# Editing a nanobody against a putative nucleic acid-binding protein

A surface that mixes hydrophobic and charged side chains poses a double problem: a binder has to cover the greasy parts without leaving the polar groups beside them short of partners. The site considered here, on a putative nucleic acid-binding protein from Pseudomonadota, is such a surface, formed by helices and adjoining loops. The binder was a nanobody of 114 residues. All structures and all changes in binding came from computation, and none was measured.

Target sequence: MSLLILVAIVEVLSQRYRRPSRNDLFALVLAASEACPLLTGDRDLRAAAESEGVDVFGTLWLVTEMVRTQKISAHVARAAYQRMRDSGRRLPWDEAERLLAGLDELA

Starting nanobody: QVQLVETGGGLVQPGGSLRLSCTASGFTISNYLMTWYRQAPGKQRELVAVILSDGDTTNYTDSVRGRFTISRDNTKNMVYLQMNSLKPEDTAVYYCNVDSRDSWGQGTQVTVSS

Predicted starting complex, target first:
Amino acid sequence: MSLLILVAIVEVLSQRYRRPSRNDLFALVLAASEACPLLTGDRDLRAAAESEGVDVFGTLWLVTEMVRTQKISAHVARAAYQRMRDSGRRLPWDEAERLLAGLDELA
Amino acid sequence: QVQLVETGGGLVQPGGSLRLSCTASGFTISNYLMTWYRQAPGKQRELVAVILSDGDTTNYTDSVRGRFTISRDNTKNMVYLQMNSLKPEDTAVYYCNVDSRDSWGQGTQVTVSS
């Protein structure tokens, strides 16, 4: 996709979706054009993406999927969440643990 | 399988009109942005028009603004391009597209010649 086309589509998206940043809308168009999911925790960008046919995954889903497919262990996932929490990330930490605990129970 | 089939092209004199249709199958267009592109011989494919899922938010390349109108009918799963005041420079193969993906139908030929 040429930069000129990308800019033109972002311009039309910004007419309807005013809260996401221009950079967020660029990410949305790239995800749409590659038919791949967009990774974001931003509610406004998620709403825009879902309205235009782009699947959205958040951090919790991604980490849970990596544990479920055995790319990382639940122990590694918990350590990574602790580092994120220590760095000031704001995630639903109770939900994160619930998802990982559910995977331990299936094992 | 996702398919887009363009129809409605043809030979037309300068100043004439054509209405292109794009029929989608294998998915429902209602939640997707849809676009028309065109490609003239020896040139790169270029954007012509875009319409968002709401059916109301549109944009056009400058060379067609005011002459072409993109529209959609979600109940028929179709996208349209109304082309008025056609010029020889509009001669191209026209393609519709979903979410600007790199997946193309055969297109429909529009030829504007006296």
């Amino acid at each position: 996709m040429s930069l000129l086309i990308l800019v033109a589509i972002v311009e039309v998206l910004s007419q309807r979706y005013r809260r996401p940043s221009r950079n967020d809308l660029f990410a949305l168009v790239l995800a749409a054009s590659e038919a791949c999911p967009l990774l974001t925790g931003d509610r406004d960008l998620r709403a825009a993406a879902e309205s235009e046919g782009v699947d959205v995954f958040g951090t919790l889903w991604l980490v849970t999927e990596m544990v479920r497919t055995q790319k990382i262990s639940a122990h590694v996932a918990r350590a990574a969440y602790q580092r994120m929490r220590d760095s000031g990330r704001r995630l639903p930490w109770d939900e994160a643990e619930r998802l990982l605990a559910g995977l331990d129970e299936l094992a | 399988q996702v398919q887009l089939v363009e129809t409605g092209g043809g030979l037309v004199q300068p100043g004439g009109s054509l209405r292109l249709s794009c029929t989608a199958s294998g998915f429902t267009i209602s939640n997707y942005l849809m676009t028309w592109y065109r490609q003239a011989p020896g040139k790169q494919r270029e954007l012509v028009a875009v319409i968002l899922s709401d059916g109301d938010t549109t944009n056009y390349t400058d060379s067609v603004r005011g002459r072409f109108t993109i529209s959609r009918d979600n109940t028929k799963n179709m996208v349209y391009l109304q082309m008025n005041s056609l010029k020889p420079e509009d001669t191209a193969v026209y393609y519709c597209n979903v979410d600007s993906r790199d997946s193309w139908g055969q297109g429909t030929q529009v030829t504007v010649s006296s």

Numbering is sequential along each chain and does not follow an antibody scheme. Edits always refer to the nanobody. Each step was made on, and compared with, the baseline, meaning the best design up to that point. The first baseline was the starting nanobody, which could not be placed on the target with confidence.

## Step 1: S53→Y

S53→Y, in CDR2, was predicted to impair binding. It exchanged a small hydroxyl side chain for a large aromatic one. Neither version had a dependable binding mode, so contacts could not explain the difference.

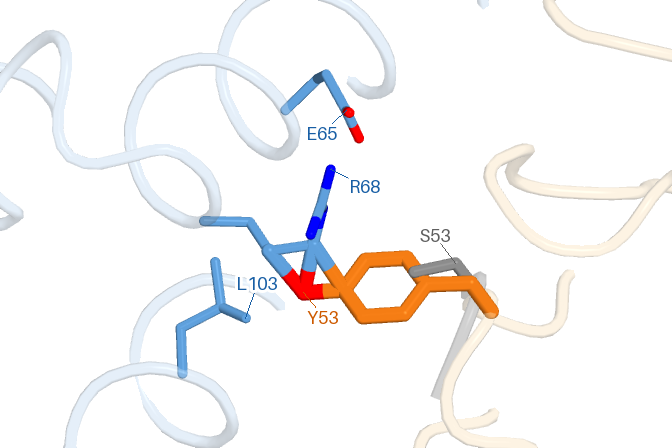
S53→Y with target E65, R68 and L103, the old binder overlaid on the new pose; in close-ups the old side chain is gray, the new one orange and target residues blue. Each close-up shows one of several predicted models, with close polar atoms joined by dashes; the text goes by what most predictions agree on, which may be fewer bonds.

## Step 2: L52→M/S53→W/D99→I

With L52→M/S53→W in CDR2 and D99→I in CDR3, computed binding went down. The set added hydrophobic bulk and removed a negative charge, but the nanobody's placement stayed uncertain and no single edit could be blamed.

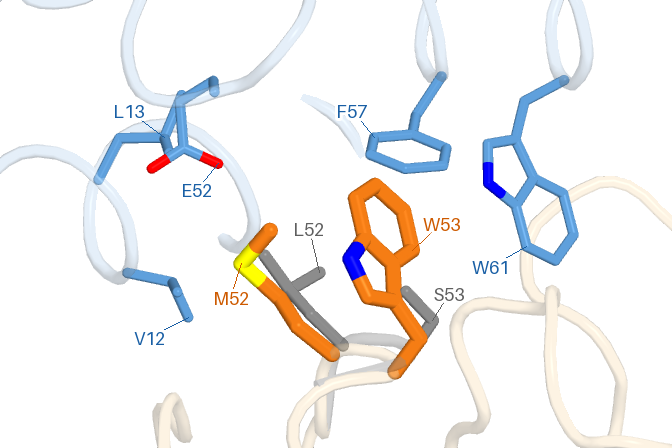
L52→M/S53→W with target V12, L13, E52, F57 and W61, the old binder overlaid on the new pose.

## Step 3: L33→P

Predicted affinity was lower with L33→P, in CDR1. Proline restricts the backbone and lacks the amide hydrogen needed to donate a hydrogen bond. Either property might have mattered, but there was no reliable complex in which to check.

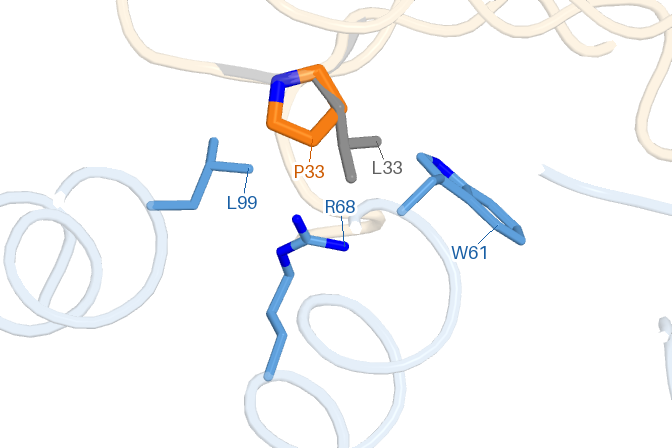
L33→P with target W61, R68 and L99, the old binder overlaid on the new pose.

## Step 4: D102→Y

D102→Y, in CDR3, reduced predicted binding. Trading a carboxylate for an aromatic ring did not settle the nanobody on the target, and the cause of the drop remained unclear.

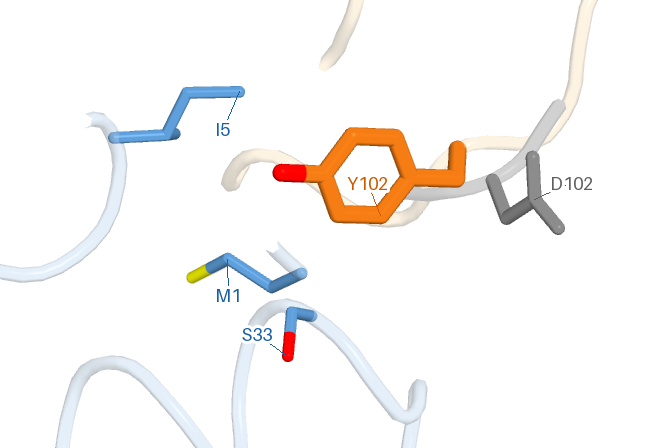
D102→Y with target M1, I5 and S33.

## Step 5: N59→Y

N59→Y, at the far end of CDR2, was predicted to be damaging. Tyrosine offers more packing surface than asparagine, but no trustworthy interface emerged to use it. The starting sequence remained the baseline.

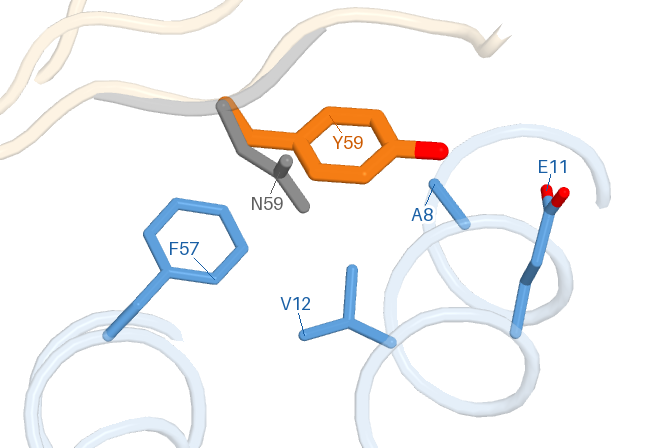
N59→Y with target A8, E11, V12 and F57, the old binder overlaid on the new pose.

## Step 6: Y32→R

Y32→R, in CDR1, greatly improved predicted binding and became the baseline. The nanobody now had a defined position on the target, although the arginine itself only grazed target E52. A positive charge near that glutamate may have helped, but so light a contact hardly explains so large a gain.

The firmer interactions lay elsewhere. Binder S53 hydrogen-bonded to target R16, E52 and the backbone of S51. In CDR3, D99 rested on target A32 and made a backbone-to-backbone hydrogen bond with target S33. Binder R101 bonded to the backbone of target A32 and lay against target S33 and A35.

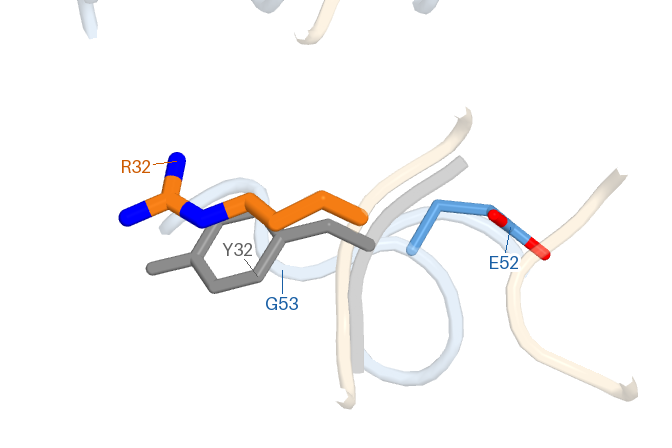
Y32→R with target E52 and G53.

## Step 7: S53→N/D99→E/R101→H

Computed binding fell sharply with S53→N/D99→E/R101→H, and the binding mode became uncertain again. All the new side chains were polar, but each differed in reach or shape from one that had been engaging the target. Hydrogen bonds depend on distance and angle, so similar polarity may not have been enough. The edits' separate effects were unknown.

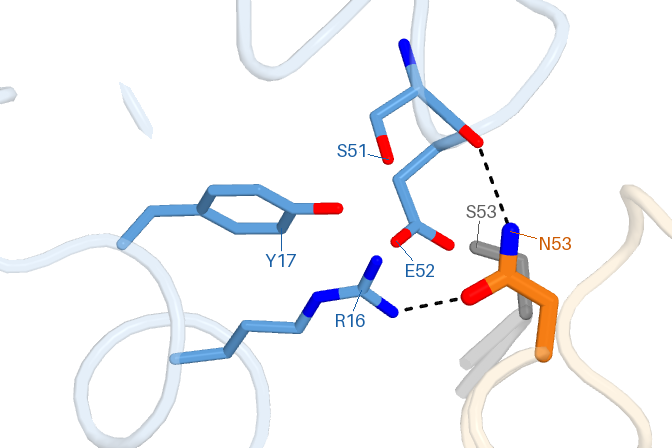
S53→N with target R16, Y17, S51 and E52.

## Step 8: L33→F/D99→L/D102→R

L33→F/D99→L/D102→R was predicted to be advantageous, and all three edits entered the baseline. In CDR1, L33 had only brushed target I9 and E52. F33 packed against target I9, A32 and E52, and its backbone hydrogen-bonded to E52. In CDR3, L99 gave up the aspartate's contact with target A32 and its backbone bond to S33, and instead lay against target M1, I9 and S33. Position 102 had no persistent partner before or after.

Binder L52 also gained contact with target E52, and binder N59 bonded to the backbone of target A8, while binder R101 lost its hold on target A32, S33 and A35. Better coverage of the hydrophobic surface around target I9 is a plausible reason for the gain, but the credit belongs to the set.

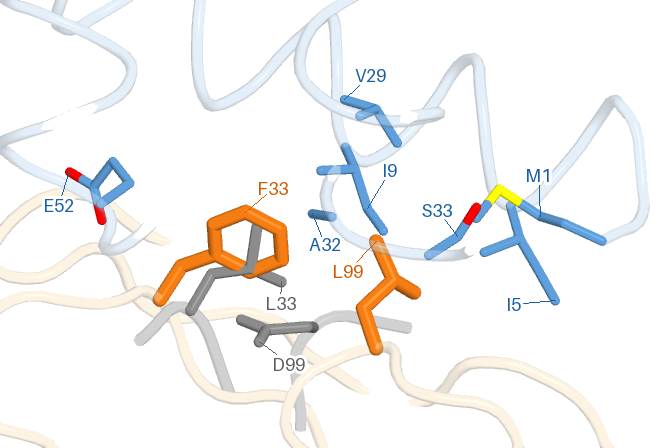
L33→F/D99→L with target M1, I5, I9, V29, A32, S33 and E52.

## Step 9: S100→Y

S100→Y, in CDR3, lowered predicted affinity. The serine had been at the fringe of target S33 and A35. The tyrosine packed on A35, while binder L52 lost contact with target E52. An alanine offers a ring little surface, so the new contact may not have repaid the cost of accommodating it.

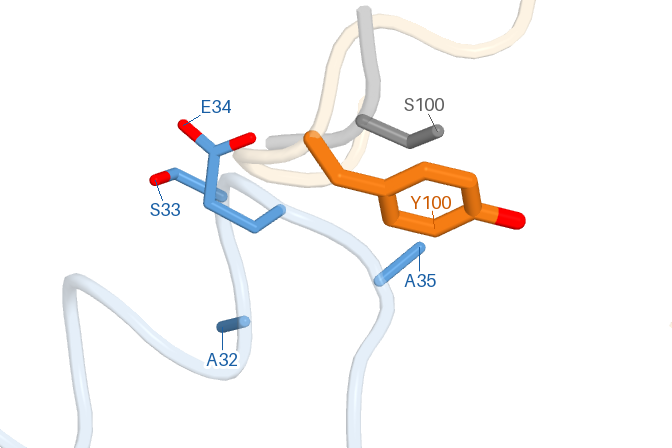
S100→Y with target A32, S33, E34 and A35.

## Step 10: L52→K

L52→K, in CDR2, was predicted to be severely damaging, and no convincing complex remained. The leucine had nestled against target V12, L13, R16 and E52. Lysine might seem a good partner for the glutamate, but it would also bring a charge against two hydrophobic side chains and close to an arginine. This single edit suggests that the spot needs a nonpolar residue.

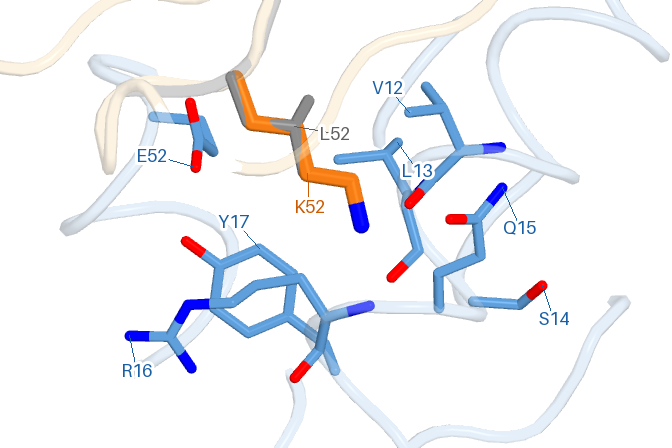
L52→K with target V12, L13, Q15, R16 and E52, the variant overlaid on the earlier pose.

## Step 11: R32→Y/S53→T/L99→D

Predicted binding was reduced by R32→Y/S53→T/L99→D, which restored two starting residues. Binder R32 had been packing on target E52, whereas Y32 lay on target G53. T53 kept the serine's hydrogen bonds to target S51 and E52, added one to R16 and packed on E52. D99 returned to target A32, giving up the leucine's contacts with M1, I9 and S33, and binder R101 regained target A35.

The loss may have come from poorer hydrophobic coverage or from the more negative charge near target E52. The complex stayed well defined, however, so arginine at binder position 32 was not essential for placement in this background.

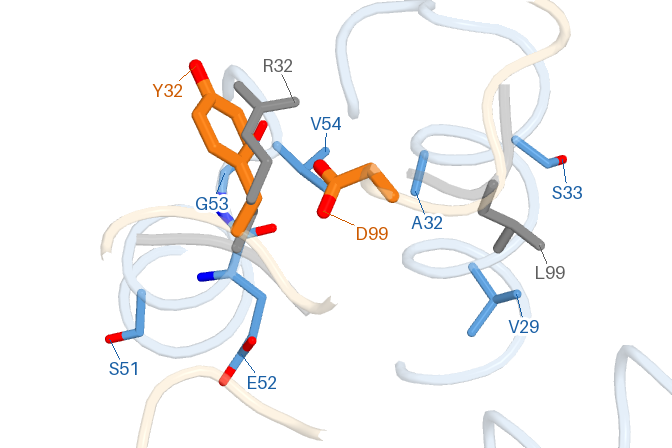
R32→Y/L99→D with target V29, A32, S33, S51, E52 and G53.

## Step 12: N31→L/L52→W/T57→W

With N31→L/L52→W/T57→W, predicted affinity was far lower and the nanobody could no longer be positioned reliably. In CDR1, N31 had made a backbone-to-backbone hydrogen bond with target G53. In CDR2, T57 had rested on target Q15, and L52 had sat against target V12 and L13. Two tryptophans may have crowded the loop against this helix, though the CDR1 edit could also have contributed.

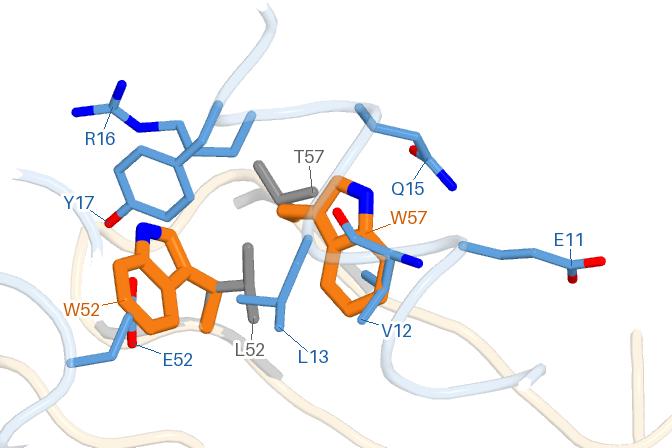
L52→W/T57→W with target V12, L13, Q15, R16 and E52, the variant overlaid on the earlier pose.

## Step 13: T58→W

T58→W, in CDR2, was predicted to impair binding. Like the threonine, the tryptophan only skimmed target V12 and Q15, so its bulk bought no real packing. Binder L52 lost contact with target E52, and binder N59 lost its bond to the backbone of target A8, which may reflect a small shift of the loop.

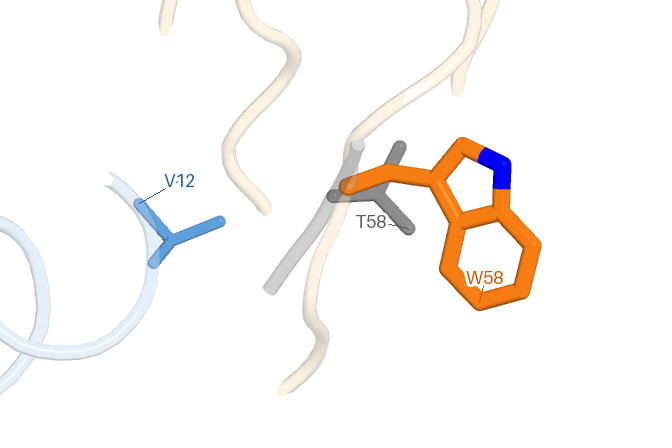
T58→W with target V12.

## Step 14: R101→N

R101→N, in CDR3, left predicted binding essentially unchanged and was not kept. The arginine had formed a salt bridge with target E34, whereas the asparagine found no lasting partner. The bridge apparently contributed little, as is common when water competes for both charges.

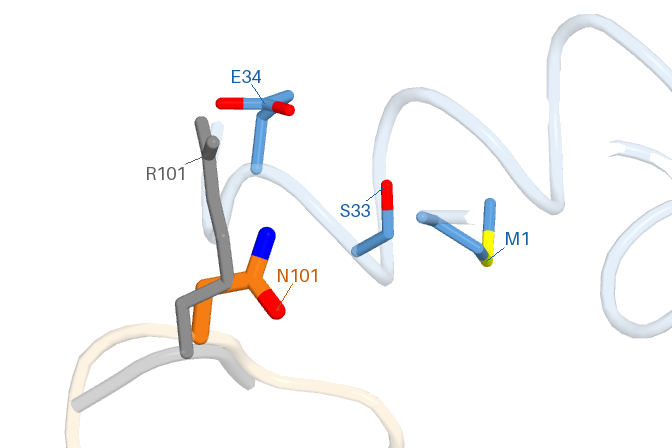
R101→N with target M1, S33 and E34.

## Step 15: N31→H/S53→Q/T58→L

Computed binding dropped steeply with N31→H/S53→Q/T58→L, leaving the binding mode unresolved. Binder N31 had bonded to target G53 through its backbone, and binder T58 had been peripheral. The likeliest culprit was at binder position 53, where glutamine would carry its polar group well beyond the spot from which serine reached target S51 and E52. That edit was not tried alone.

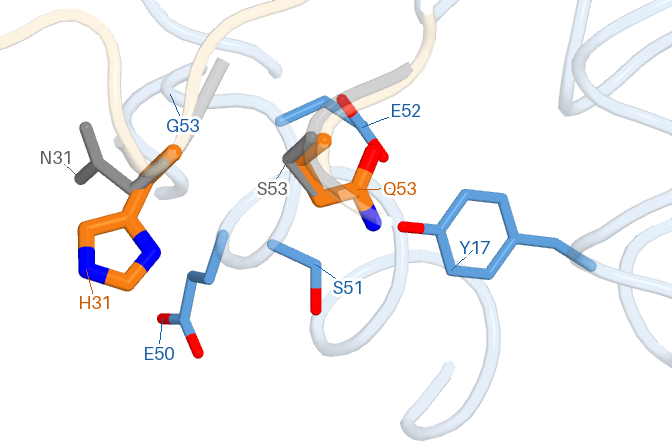
N31→H/S53→Q with target Y17, E50, S51, E52 and G53, the variant overlaid on the earlier pose.

## Step 16: F33→W/L52→Q/L99→M

F33→W/L52→Q/L99→M strongly reduced predicted binding, and no credible placement was found. The set altered a hydrophobic residue in every CDR. Binder F33 and L99 had shared target I9, where a larger ring or a longer chain might fit poorly. Glutamine at binder position 52 would put a polar amide against target V12 and L13, a mismatch resembling that of step 10.

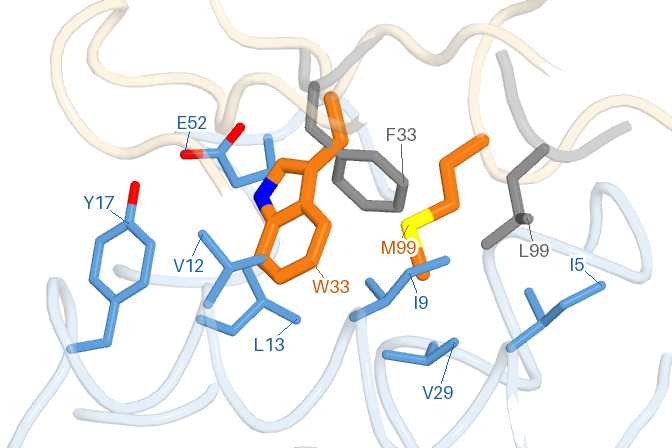
F33→W/L99→M with target I5, I9, V12, L13, V29 and E52, the variant overlaid on the earlier pose.

## Step 17: S53→T/D54→G/T57→Y

S53→T/D54→G/T57→Y, all in CDR2, was predicted to be highly damaging, and the interface lost its definition. The set removed the salt bridge from binder D54 to target R16, introduced a flexible glycine and put a large ring where binder T57 had met target Q15. Threonine at binder position 53 had preserved the hydrogen bonds in step 11, so suspicion falls more on the other two edits.

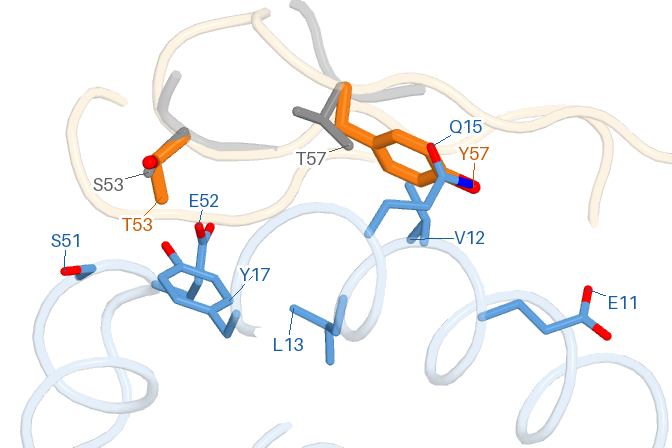
S53→T/T57→Y with target V12, Q15, Y17, S51 and E52, the variant overlaid on the earlier pose.

## Step 18: L99→N

Computed binding went up with L99→N, in CDR3, and the edit joined the baseline. The leucine had packed on target M1, I9 and S33. The asparagine sat on target A32, restored the backbone-to-backbone bond with S33 and hydrogen-bonded to the backbone of target E52. Binder R101 recovered its bond to the backbone of target A32 and its contact with A35.

Asparagine has nearly the shape of the original aspartate, but it is neutral and can donate hydrogen bonds, which probably suits the backbone next to an acidic side chain. The gain came despite the loss of the same binder L52 and N59 contacts as in step 13, so those were evidently dispensable.

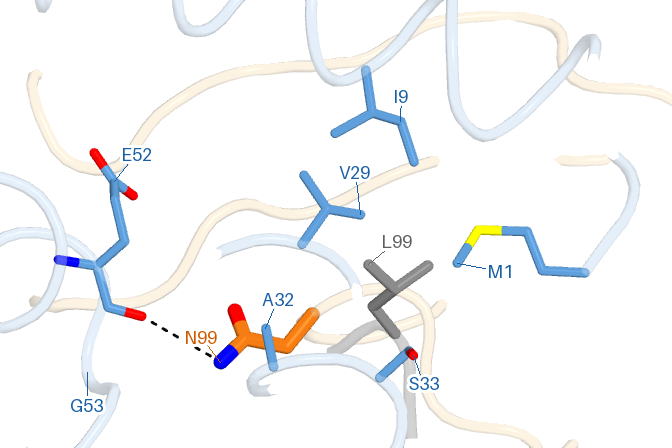
L99→N with target M1, I9, V29, A32, S33, E52 and G53.

## The resulting design

The best design carried Y32→R/L33→F/D99→N/D102→R relative to the start. Its predicted binding was greatly improved, and its interface was modelled with moderate confidence.

Final nanobody: QVQLVETGGGLVQPGGSLRLSCTASGFTISNRFMTWYRQAPGKQRELVAVILSDGDTTNYTDSVRGRFTISRDNTKNMVYLQMNSLKPEDTAVYYCNVNSRRSWGQGTQVTVSS

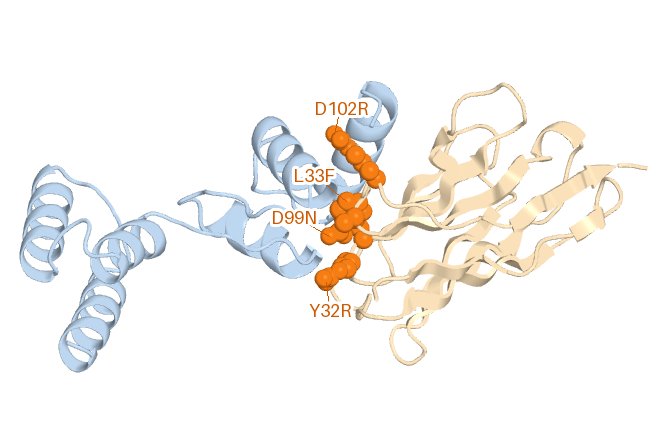
The whole final complex, with the target pale blue, the binder pale orange and side chains that differ from the start as orange spheres.

## What the target wants from a binder

The predictions favor moderately sized hydrophobic side chains over the target's nonpolar helix face. Binder L52 covered target V12 and L13, with binder V50 and N59 also on V12. Binder F33 covered target I9 and A32, and framework Y37 met target I5.

Around that patch, they favor compact polar residues. A small hydroxyl side chain at binder position 53 served target R16, S51 and E52, while binder D54 paired with R16. Binder N31 and N99 bonded to the target's backbone, and at position 99 a neutral amide outperformed leucine. Arginine at binder position 32 gave a large predicted gain on its own, for reasons the contacts left open. Salt bridges to target E34 looked less important: the one from binder R101 was expendable, and the one from binder R102 in the final design was never tested separately.

The predictions argue against a charge at binder position 52 and against large aromatics at the peripheral positions 58 and 100. Less directly, since these edits came in combinations or before any reliable placement, they also discourage polar or bulkier replacements for L52, longer side chains at 53, rings at 57 and the removal of D54.